# Reworking a Helical Minibinder on a Globin Surface, Round by Round

The binder in this tutorial covers a broad, mostly greasy surface, built largely from helices and edged with charged and polar residues. That surface belongs to a globin domain-containing protein from Roseobacter. Globins are helical proteins that typically hold a heme group. All structures and outcomes here were computed by a model that scored the interface; nothing was measured.

Target sequence: MTEDDVALVQESWAQVVPVADAAMQQFYCRLFDADANLAKPFADTDMASQRSHLASAINLVVSNLHQPETLVRPLQDLGVRHASYRVAERDFDLVGEALLATLASGSADHWTDAHLKAWTAAWKMILSHVLVGFQAQRAA

Starting binder sequence: EKEKIEKLKDKVEKKAEKKAKKGGGPSWFFIFVFQLVPVVAEANPEKREEALKILEDFLKELE

The predicted pose of the binder on its target:
Amino acid sequence: MTEDDVALVQESWAQVVPVADAAMQQFYCRLFDADANLAKPFADTDMASQRSHLASAINLVVSNLHQPETLVRPLQDLGVRHASYRVAERDFDLVGEALLATLASGSADHWTDAHLKAWTAAWKMILSHVLVGFQAQRAA
Amino acid sequence: EKEKIEKLKDKVEKKAEKKAKKGGGPSWFFIFVFQLVPVVAEANPEKREEALKILEDFLKELE
């Protein structure tokens, strides 16, 4: 992941921020459309508040992408914890696809192939470290 | 505060386990994204106060 990739991610995320509630709503709709079973745990959830908090969490992660080396060990530890959950590796792929589609829609007038590549690189960086811990726990 | 972050991290982990028992899916992802918040706080002490705020607001909604 390059410095140019980080800049593109942060630039396009800044364009999504003014419409973050609508973007997060679309993200959940895409996830639930991809797999209807994914909606079951949210039956009792206040989705409006959760959309706001999700956007804040993404903003925090994006703001730290210029220091990706600091995330390696904590991301691997997160992966170890998720191996004990009933979560398949394909669920991470579903999330990434929904996120990228949401960002593309939220930045539509300014979205380019370079933005897609940058966000894909960011997602791959995060996922690669999570999967190291996930697969290490499963192999044990 | 480091101790506050760890306390909130434990609460998020408990919620993640509970949601995962209900069949995984977007509830674990929802919790997964919020589990990234303490990851950033551990990696970057400058972000600790922002992370604390996000975790507190998130957990308040789940109570």
């Amino acid at each position: 992941m390059t410095e140019d990739d980080v800049a593109l991610v942060q630039e396009s995320w800044a364009q999504v921020v003014p419409v973050a509630d609508a973007a997060m709503q679309q993200f959940y709709c895409r996830l639930f459309d991809a797999d209807a079973n994914l909606a079951k745990p949210f039956a009792d959830t206040d989705m409006a508040s959760q959309r706001s908090h999700l956007a804040s969490a993404i903003n925090l992660v994006v703001s730290n992408l210029h220091q990706p080396e600091t995330l390696v060990r904590p991301l691997q530890d997160l992966g170890v914890r998720h191996a004990s959950y009933r979560v398949a590796e394909r669920d991470f792929d579903l999330v990434g696809e929904a996120l990228l589609a949401t960002l593309a829609s939220g930045s539509a007038d300014h979205w380019t192939d370079a933005h897609l590549k940058a966000w894909t690189a960011a997602w791959k960086m995060i996922l690669s470290h999570v999967l190291v811990g996930f697969q290490a726990q499963r192999a044990a | 505060e480091k101790e506050k972050i760890e306390k909130l991290k434990d609460k998020v982990e408990k919620k993640a386990e509970k949601k995962a028992k209900k069949g995984g899916g977007p509830s674990w992802f929802f919790i997964f994204v919020f589990q990234l918040v303490p990851v950033v706080a551990e990696a970057n002490p400058e972000k600790r106060e922002e992370a604390l705020k996000i975790l507190e607001d998130f957990l308040k909604e789940l109570e």

The target surface had three regions. At its center lay hydrophobic side chains, including L54, A57, L60, V61, L75, L78 and F92. On one side stood R81 and Y85, and on another lay a more polar patch with S49, Q50, S52 and H53.

The 63-residue binder was modelled as three helices. Helix 2 supplied most of the hydrophobic contact, through residues such as W28, F32, L36 and V40. Helix 1 brought acidic residues towards R81, and helix 3 ran past the polar patch. In each round, substitutions were made in the best design so far, the parent, and the result was compared with it.

Round 1. The substitution was I54R, in helix 3 of the binder. It was predicted to be neutral, and the parent stayed as it was. I54 had packed against target residues S56, A57 and L60, whereas R54 kept only S56. Arginine is long and charged, so it probably gained little from the hydrophobic A57 and L60. Small gains elsewhere, such as F29 against Y28 and L54, may have offset that loss.

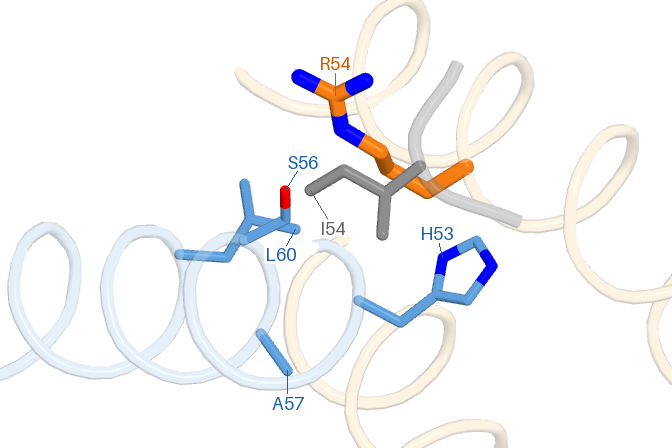
Close-up of I54R, with the old side chain in gray, the new one in orange and target residues H53, S56, A57 and L60 in blue. The close-ups each come from a single predicted structure, whose polar contacts are dashed; the discussion ignores those that don't recur across predictions.

Round 2. Two substitutions were made together: V33I in helix 2 and I54H in helix 3. The pair was strongly favored by the calculation and became the new parent. V33 had packed on L54 of the target; I33 packed on F42. H54 kept the contact with S56 but lost A57 and L60. The binder also shifted, and E6 and D10 both formed salt bridges with R81, while E13 added a hydrogen bond to Y85. The new opposite-charge pairs plausibly helped, but the gain belongs to the pair, since neither substitution was tested alone.

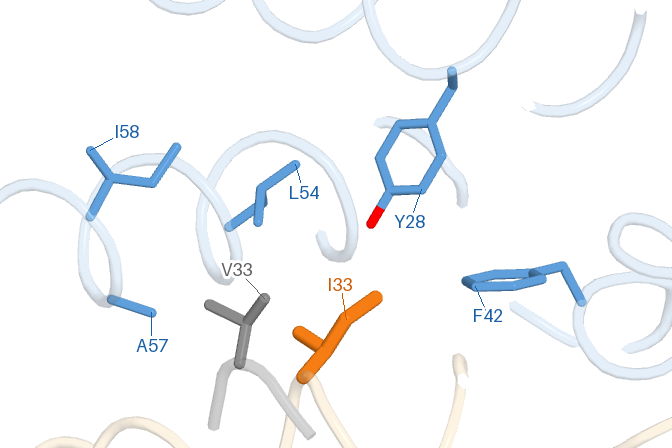
Close-up of V33I beside target residues Y28, F42, L54, A57 and I58.

Round 3. I31L changed a helix 2 residue that packed on the target's Y85. Predicted binding was greatly reduced, and the parent was kept. Isoleucine and leucine are equal in size and equally greasy, differing only in where they branch, so side-chain shape may have mattered here. The model could not place the variant reliably, so no new contacts were available to test that idea.

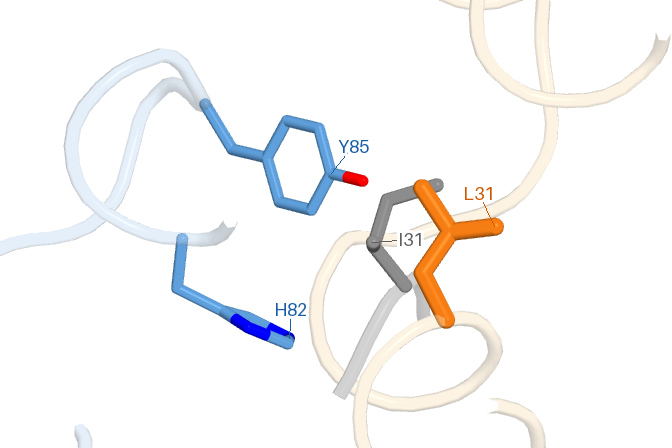
Close-up of I31L beside target residues H82 and Y85.

Round 4. Next came V39I, also in helix 2. By the model, this variant was far less likely to bind, and it was not carried forward. V39 sat against P74, L75 and L78 of the target, a hydrophobic setting that isoleucine should suit by polarity. Its extra carbon may simply have been too much bulk, though without a dependable pose this remains a guess.

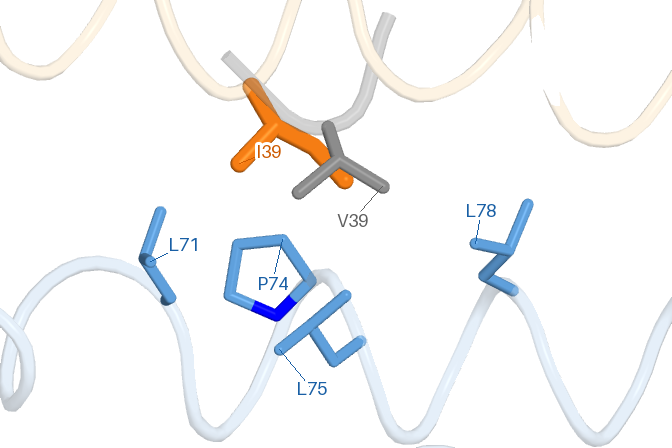
Close-up of V39I beside target residues L71, P74, L75 and L78.

Round 5. F58Q replaced an aromatic residue of helix 3 with a polar one. The calculation disfavored it strongly, so the parent remained. F58 had packed on H53 of the target. Glutamine has no aromatic ring to lay against that histidine, which may account for the loss. The variant's own position at the interface was not resolved with confidence.

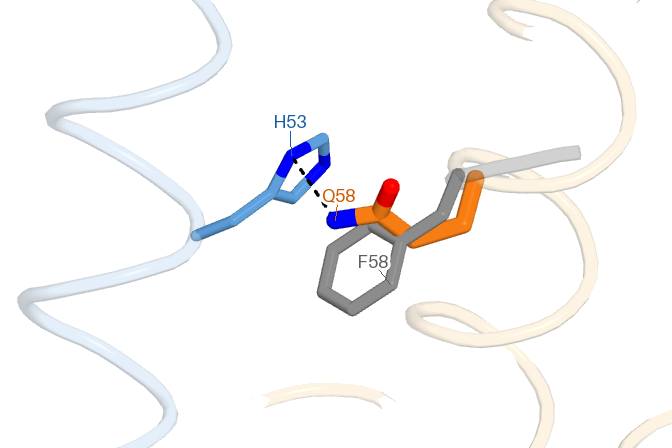
Close-up of F58Q beside target residue H53.

Round 6. In Q35D, a neutral side chain of helix 2 became a shorter, charged one. The substitution was predicted to be highly deleterious, and the parent was retained. Q35 had packed on the target's L78. A negative charge is poorly suited to a leucine, a likely reason for the result, although the prediction offered no trustworthy view of D35.

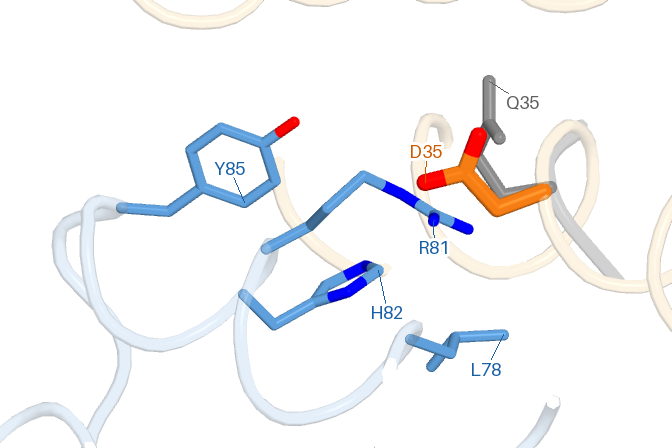
Close-up of Q35D beside target residues L78, R81, H82 and Y85.

Round 7. F32I and E42D, both in helix 2, were introduced together. Predicted binding fell sharply, and neither was kept. F32 had packed on L78, H82 and F92 of the target, and its backbone had hydrogen-bonded to H82. E42 had packed on P74, with its negative charge near that of D77. Isoleucine lacks phenylalanine's aromatic ring, while aspartate keeps glutamate's charge on a shorter side chain. The two effects could not be separated, and the variant had no reliable pose.

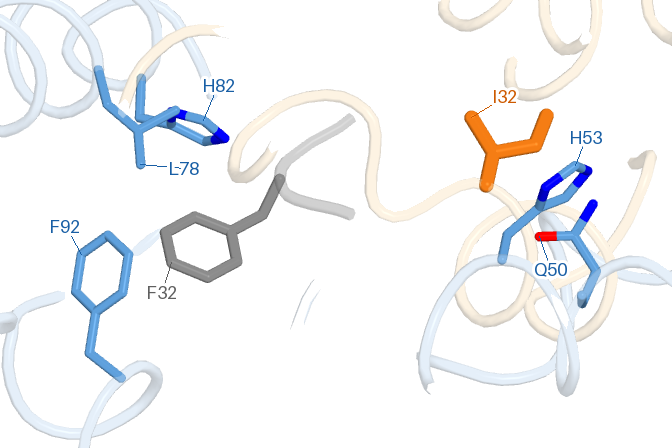
Close-up of F32I, laid onto the earlier design's pose, beside target residues Q50, H53, L78, H82 and F92.

Round 8. E61N altered a residue near the end of helix 3. The variant was much less likely to bind, by the model, and the parent stood. E61 had made a hydrogen bond to H53 of the target. Asparagine is shorter and uncharged, so it may not have replaced that contact; with its placement uncertain, the contacts could not settle the matter.

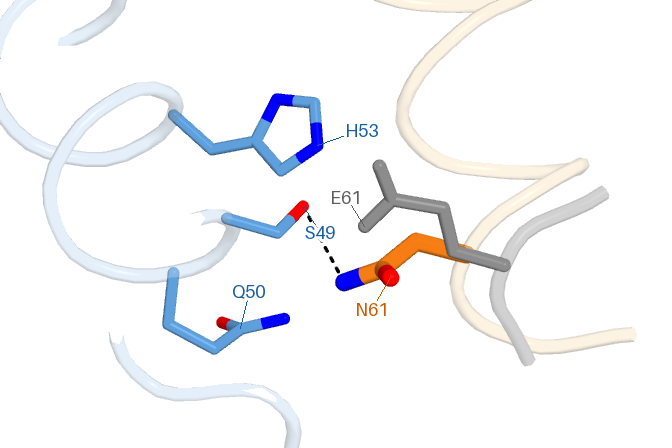
Close-up of E61N beside target residues S49, Q50 and H53.

Round 9. F29L exchanged a large aromatic side chain in helix 2 for a smaller aliphatic one. It was predicted to be beneficial, by a plain margin, and became the new parent. F29 had packed on F27, Y28, L31, F42 and V95 of the target. L29 touched fewer residues: L31, L38 and F42. The smaller side chain may have fitted this hydrophobic site with less crowding. Nearby, I31 gained a contact with H82, and K19 formed a hydrogen bond to T45.

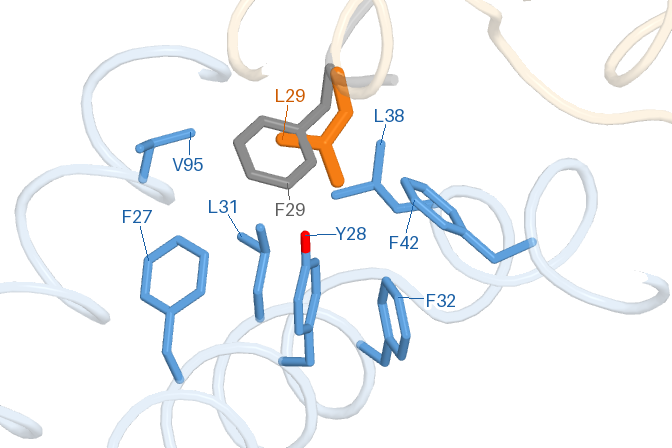
Close-up of F29L beside target residues F27, Y28, L31, F32, L38, F42 and V95.

Round 10. E13Q in helix 1 was combined with Q35D in helix 2. The pair was strongly disfavored, leaving the parent in place. E13 had formed a salt bridge with the target's R81 and a hydrogen bond to Y85; Q13 hydrogen-bonded to both. D35 still packed on L78 and now formed a salt bridge with R81, but E6 lost its own. The new charge pair thus came at the cost of two others. Q35D alone had also fared badly, on the earlier parent, but the share due to E13Q was unclear.

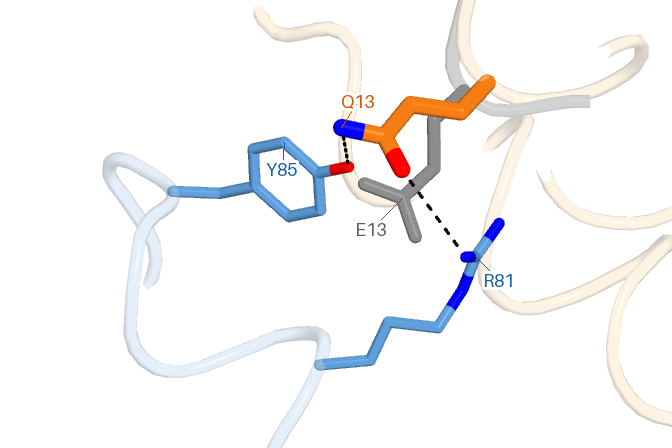
Close-up of E13Q beside target residues R81 and Y85.

Round 11. P26V changed the loop that leads into helix 2. Predicted binding was far lower, and the substitution was dropped. P26 had packed on N37 and L38 of the target, while V26 made only a slight contact with P41. S27 and W28 picked up new contacts, yet E6 and D10 both lost their salt bridges with R81. Losing those opposite-charge pairs is a plausible reason for the drop.

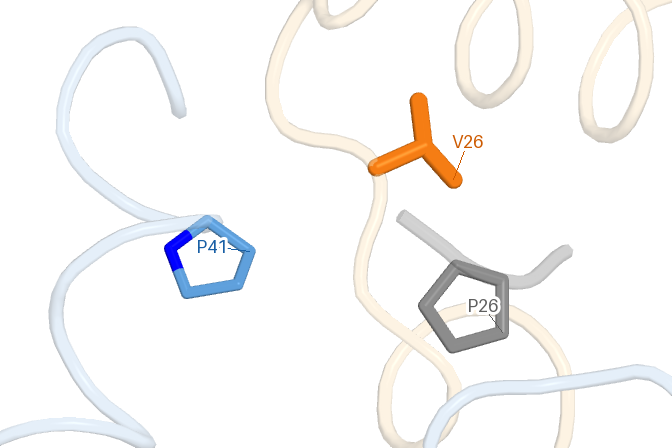
Close-up of P26V, with the old binder laid onto the new pose, beside target residue P41.

Round 12. G25S placed a small polar side chain in the same loop. It was predicted to be severely deleterious, so the parent was unchanged. G25 had made only light contact with N37, K40 and P41 of the target; S25 packed on R86 instead. E17, in helix 1, lost both its hydrogen bond to Y85 and its packing there, and P26 lost N37. Glycine has no side chain, so even serine's small bulk may have disturbed the fit.

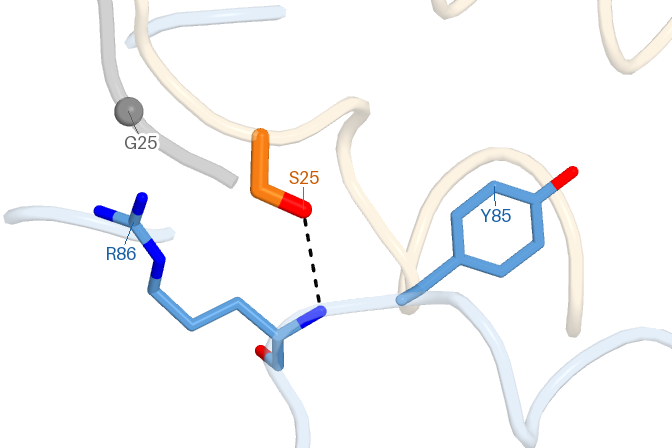
Close-up of G25S, with the old binder laid onto the new pose, beside target residues Y85 and R86.

Round 13. E13Q was now tried by itself. The model again judged binding far less likely, and E13 stayed. Q13 kept hydrogen bonds to R81 and Y85 of the target but lost the salt bridge with R81 and the packing on Y85. Glutamine is nearly the same size as glutamate, so the missing negative charge is the likeliest cause.

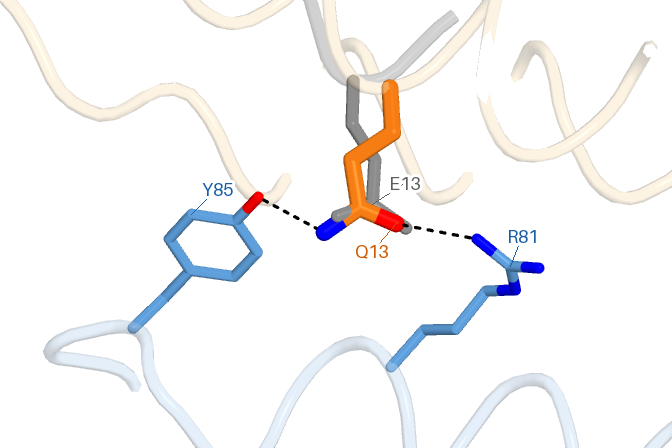
Close-up of E13Q beside target residues R81 and Y85.

Round 14. K9E in helix 1 was paired with Q35Y in helix 2. Together they were predicted to be strongly deleterious, and the parent was kept. K9 had packed on R81 of the target despite their like charges; E9 formed a salt bridge with it. Y35 kept L78 and added packing and a hydrogen bond to R81. Meanwhile E6 and D10 lost their salt bridges with that arginine, so crowding around R81 may have cancelled the gains. Neither substitution could be blamed separately.

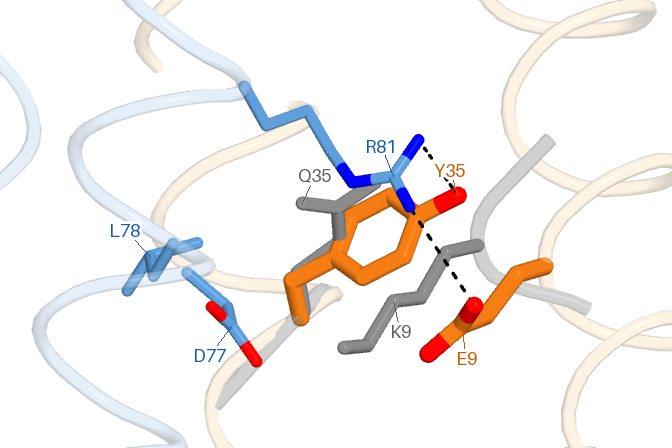
Close-up of K9E and Q35Y beside target residues D77, L78 and R81.

Round 15. I31L and Q35D, both in helix 2, were combined. The calculation disfavored the pair heavily, and nothing was carried forward. I31 had packed on H82 and Y85 of the target, and Q35 on L78. Each substitution had already done badly alone on an earlier parent, so the result was consistent, though again no firm pose showed how the contacts changed.

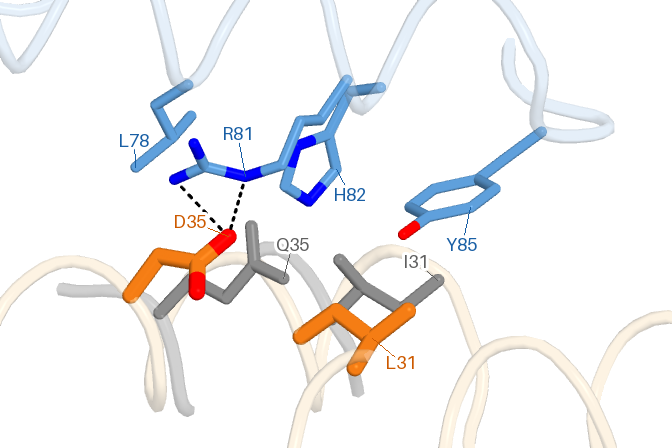
Close-up of I31L and Q35D beside target residues L78, R81, H82 and Y85.

Round 16. K9R swapped one positively charged residue for another in helix 1. Predicted binding was reduced, plainly but not drastically, and K9 remained. R9 still packed on the target's R81, with the two like charges close together. However, E6, D10 and E13 all lost their salt bridges with R81. Arginine's bulkier charged group may have crowded those acids out.

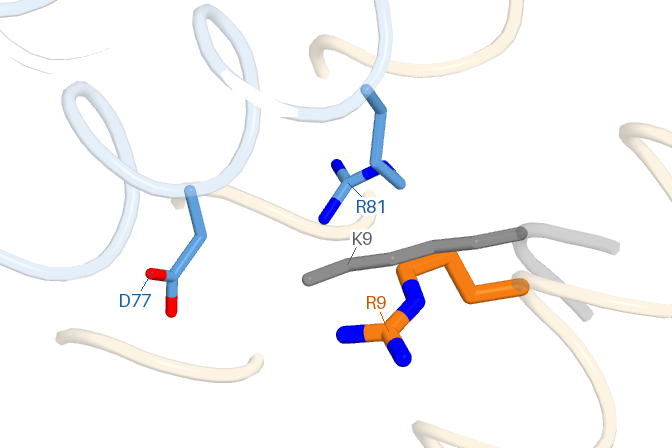
Close-up of K9R beside target residues D77 and R81.

Round 17. G25I in the loop was joined with V39I in helix 2. The double variant was predicted to be strongly deleterious, and the parent stayed. G25 had only brushed N37, K40 and P41 of the target, whereas V39 had packed on P74, L75 and L78. V39I had been costly alone on an earlier parent; how much G25I added could not be told, and the modelled pose was too uncertain to help.

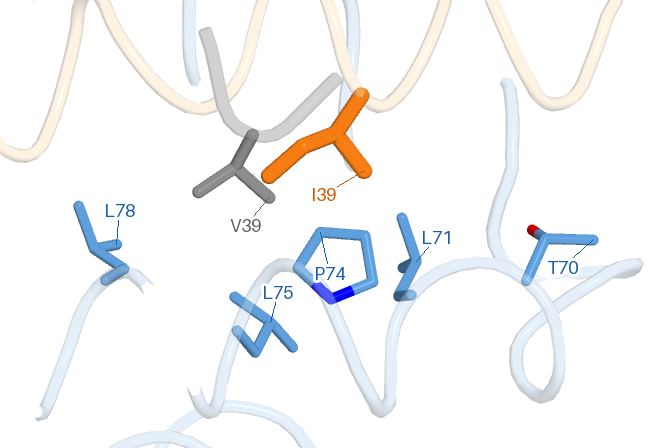
Close-up of V39I beside target residues T70, L71, P74, L75 and L78.

Round 18. Q35D and V39I were made together in helix 2. By the model, binding was far less likely, and the parent was not replaced. Q35 had packed on L78 of the target, and V39 on P74, L75 and L78. Both substitutions had failed singly on an earlier parent, and the pair did not rescue them. With no dependable pose, the contacts did not show why.

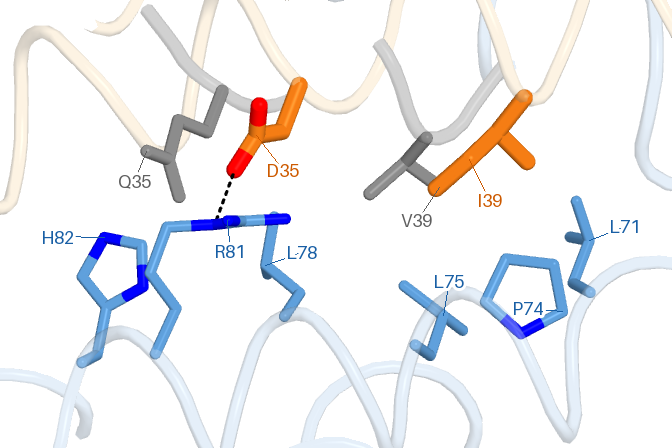
Close-up of Q35D and V39I beside target residues L71, P74, L75, L78, R81 and H82.

The best design overall was therefore the parent set in round 9, which carries V33I, I54H and F29L. Its predicted binding was far better than that of the starting design.

Final binder sequence: EKEKIEKLKDKVEKKAEKKAKKGGGPSWLFIFIFQLVPVVAEANPEKREEALKHLEDFLKELE

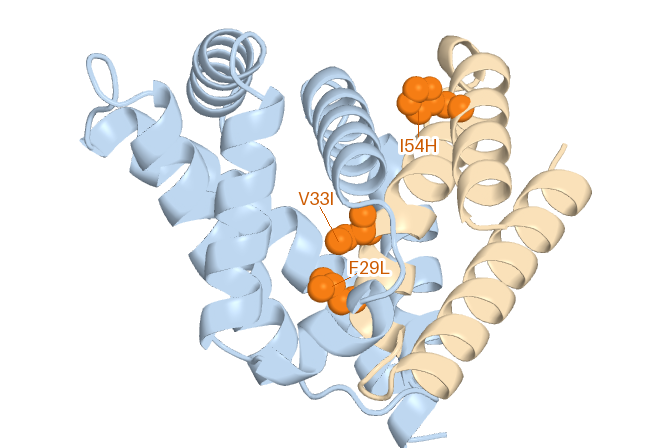
The whole final complex, with the target in pale blue, the binder in pale orange and the side chains that differ from the start as orange spheres.

What did this target want from a binder? The predictions favored a hydrophobic helix 2 with closely matched side chains. Leucine was preferred to phenylalanine at 29, isoleucine to leucine at 31, and valine to isoleucine at 39. F32 packed among L78, H82, F92 and W123 of the target, and keeping an aromatic there seems prudent, although F32I was tested only alongside E42D. Q35 was best left alone: aspartate failed there by itself, and tyrosine failed in company with K9E.

Around R81, the predictions favored acids at 6, 10 and 13, with E13 also reaching Y85. Neutralizing E13 was costly, and so was enlarging K9 to arginine. Adding another acid nearby, at 9 or 35, did not help in the combinations tried.

In the loop, G25 and P26 were worth keeping; serine at 25 and valine at 26 were both strongly disfavored. On helix 3, F58 and E61 suited the polar patch around S49, S52 and H53 better than glutamine and asparagine did. Position 54 was more tolerant, since arginine there was neutral. Histidine at 54 and isoleucine at 33 came in together, so their shared benefit should not be assigned to either one.

The broad lesson is to avoid extra bulk in tightly packed spots, charge against L78, and any change that draws the acids away from R81. These are preferences of a model, and whether any of these designs truly binds remains unknown.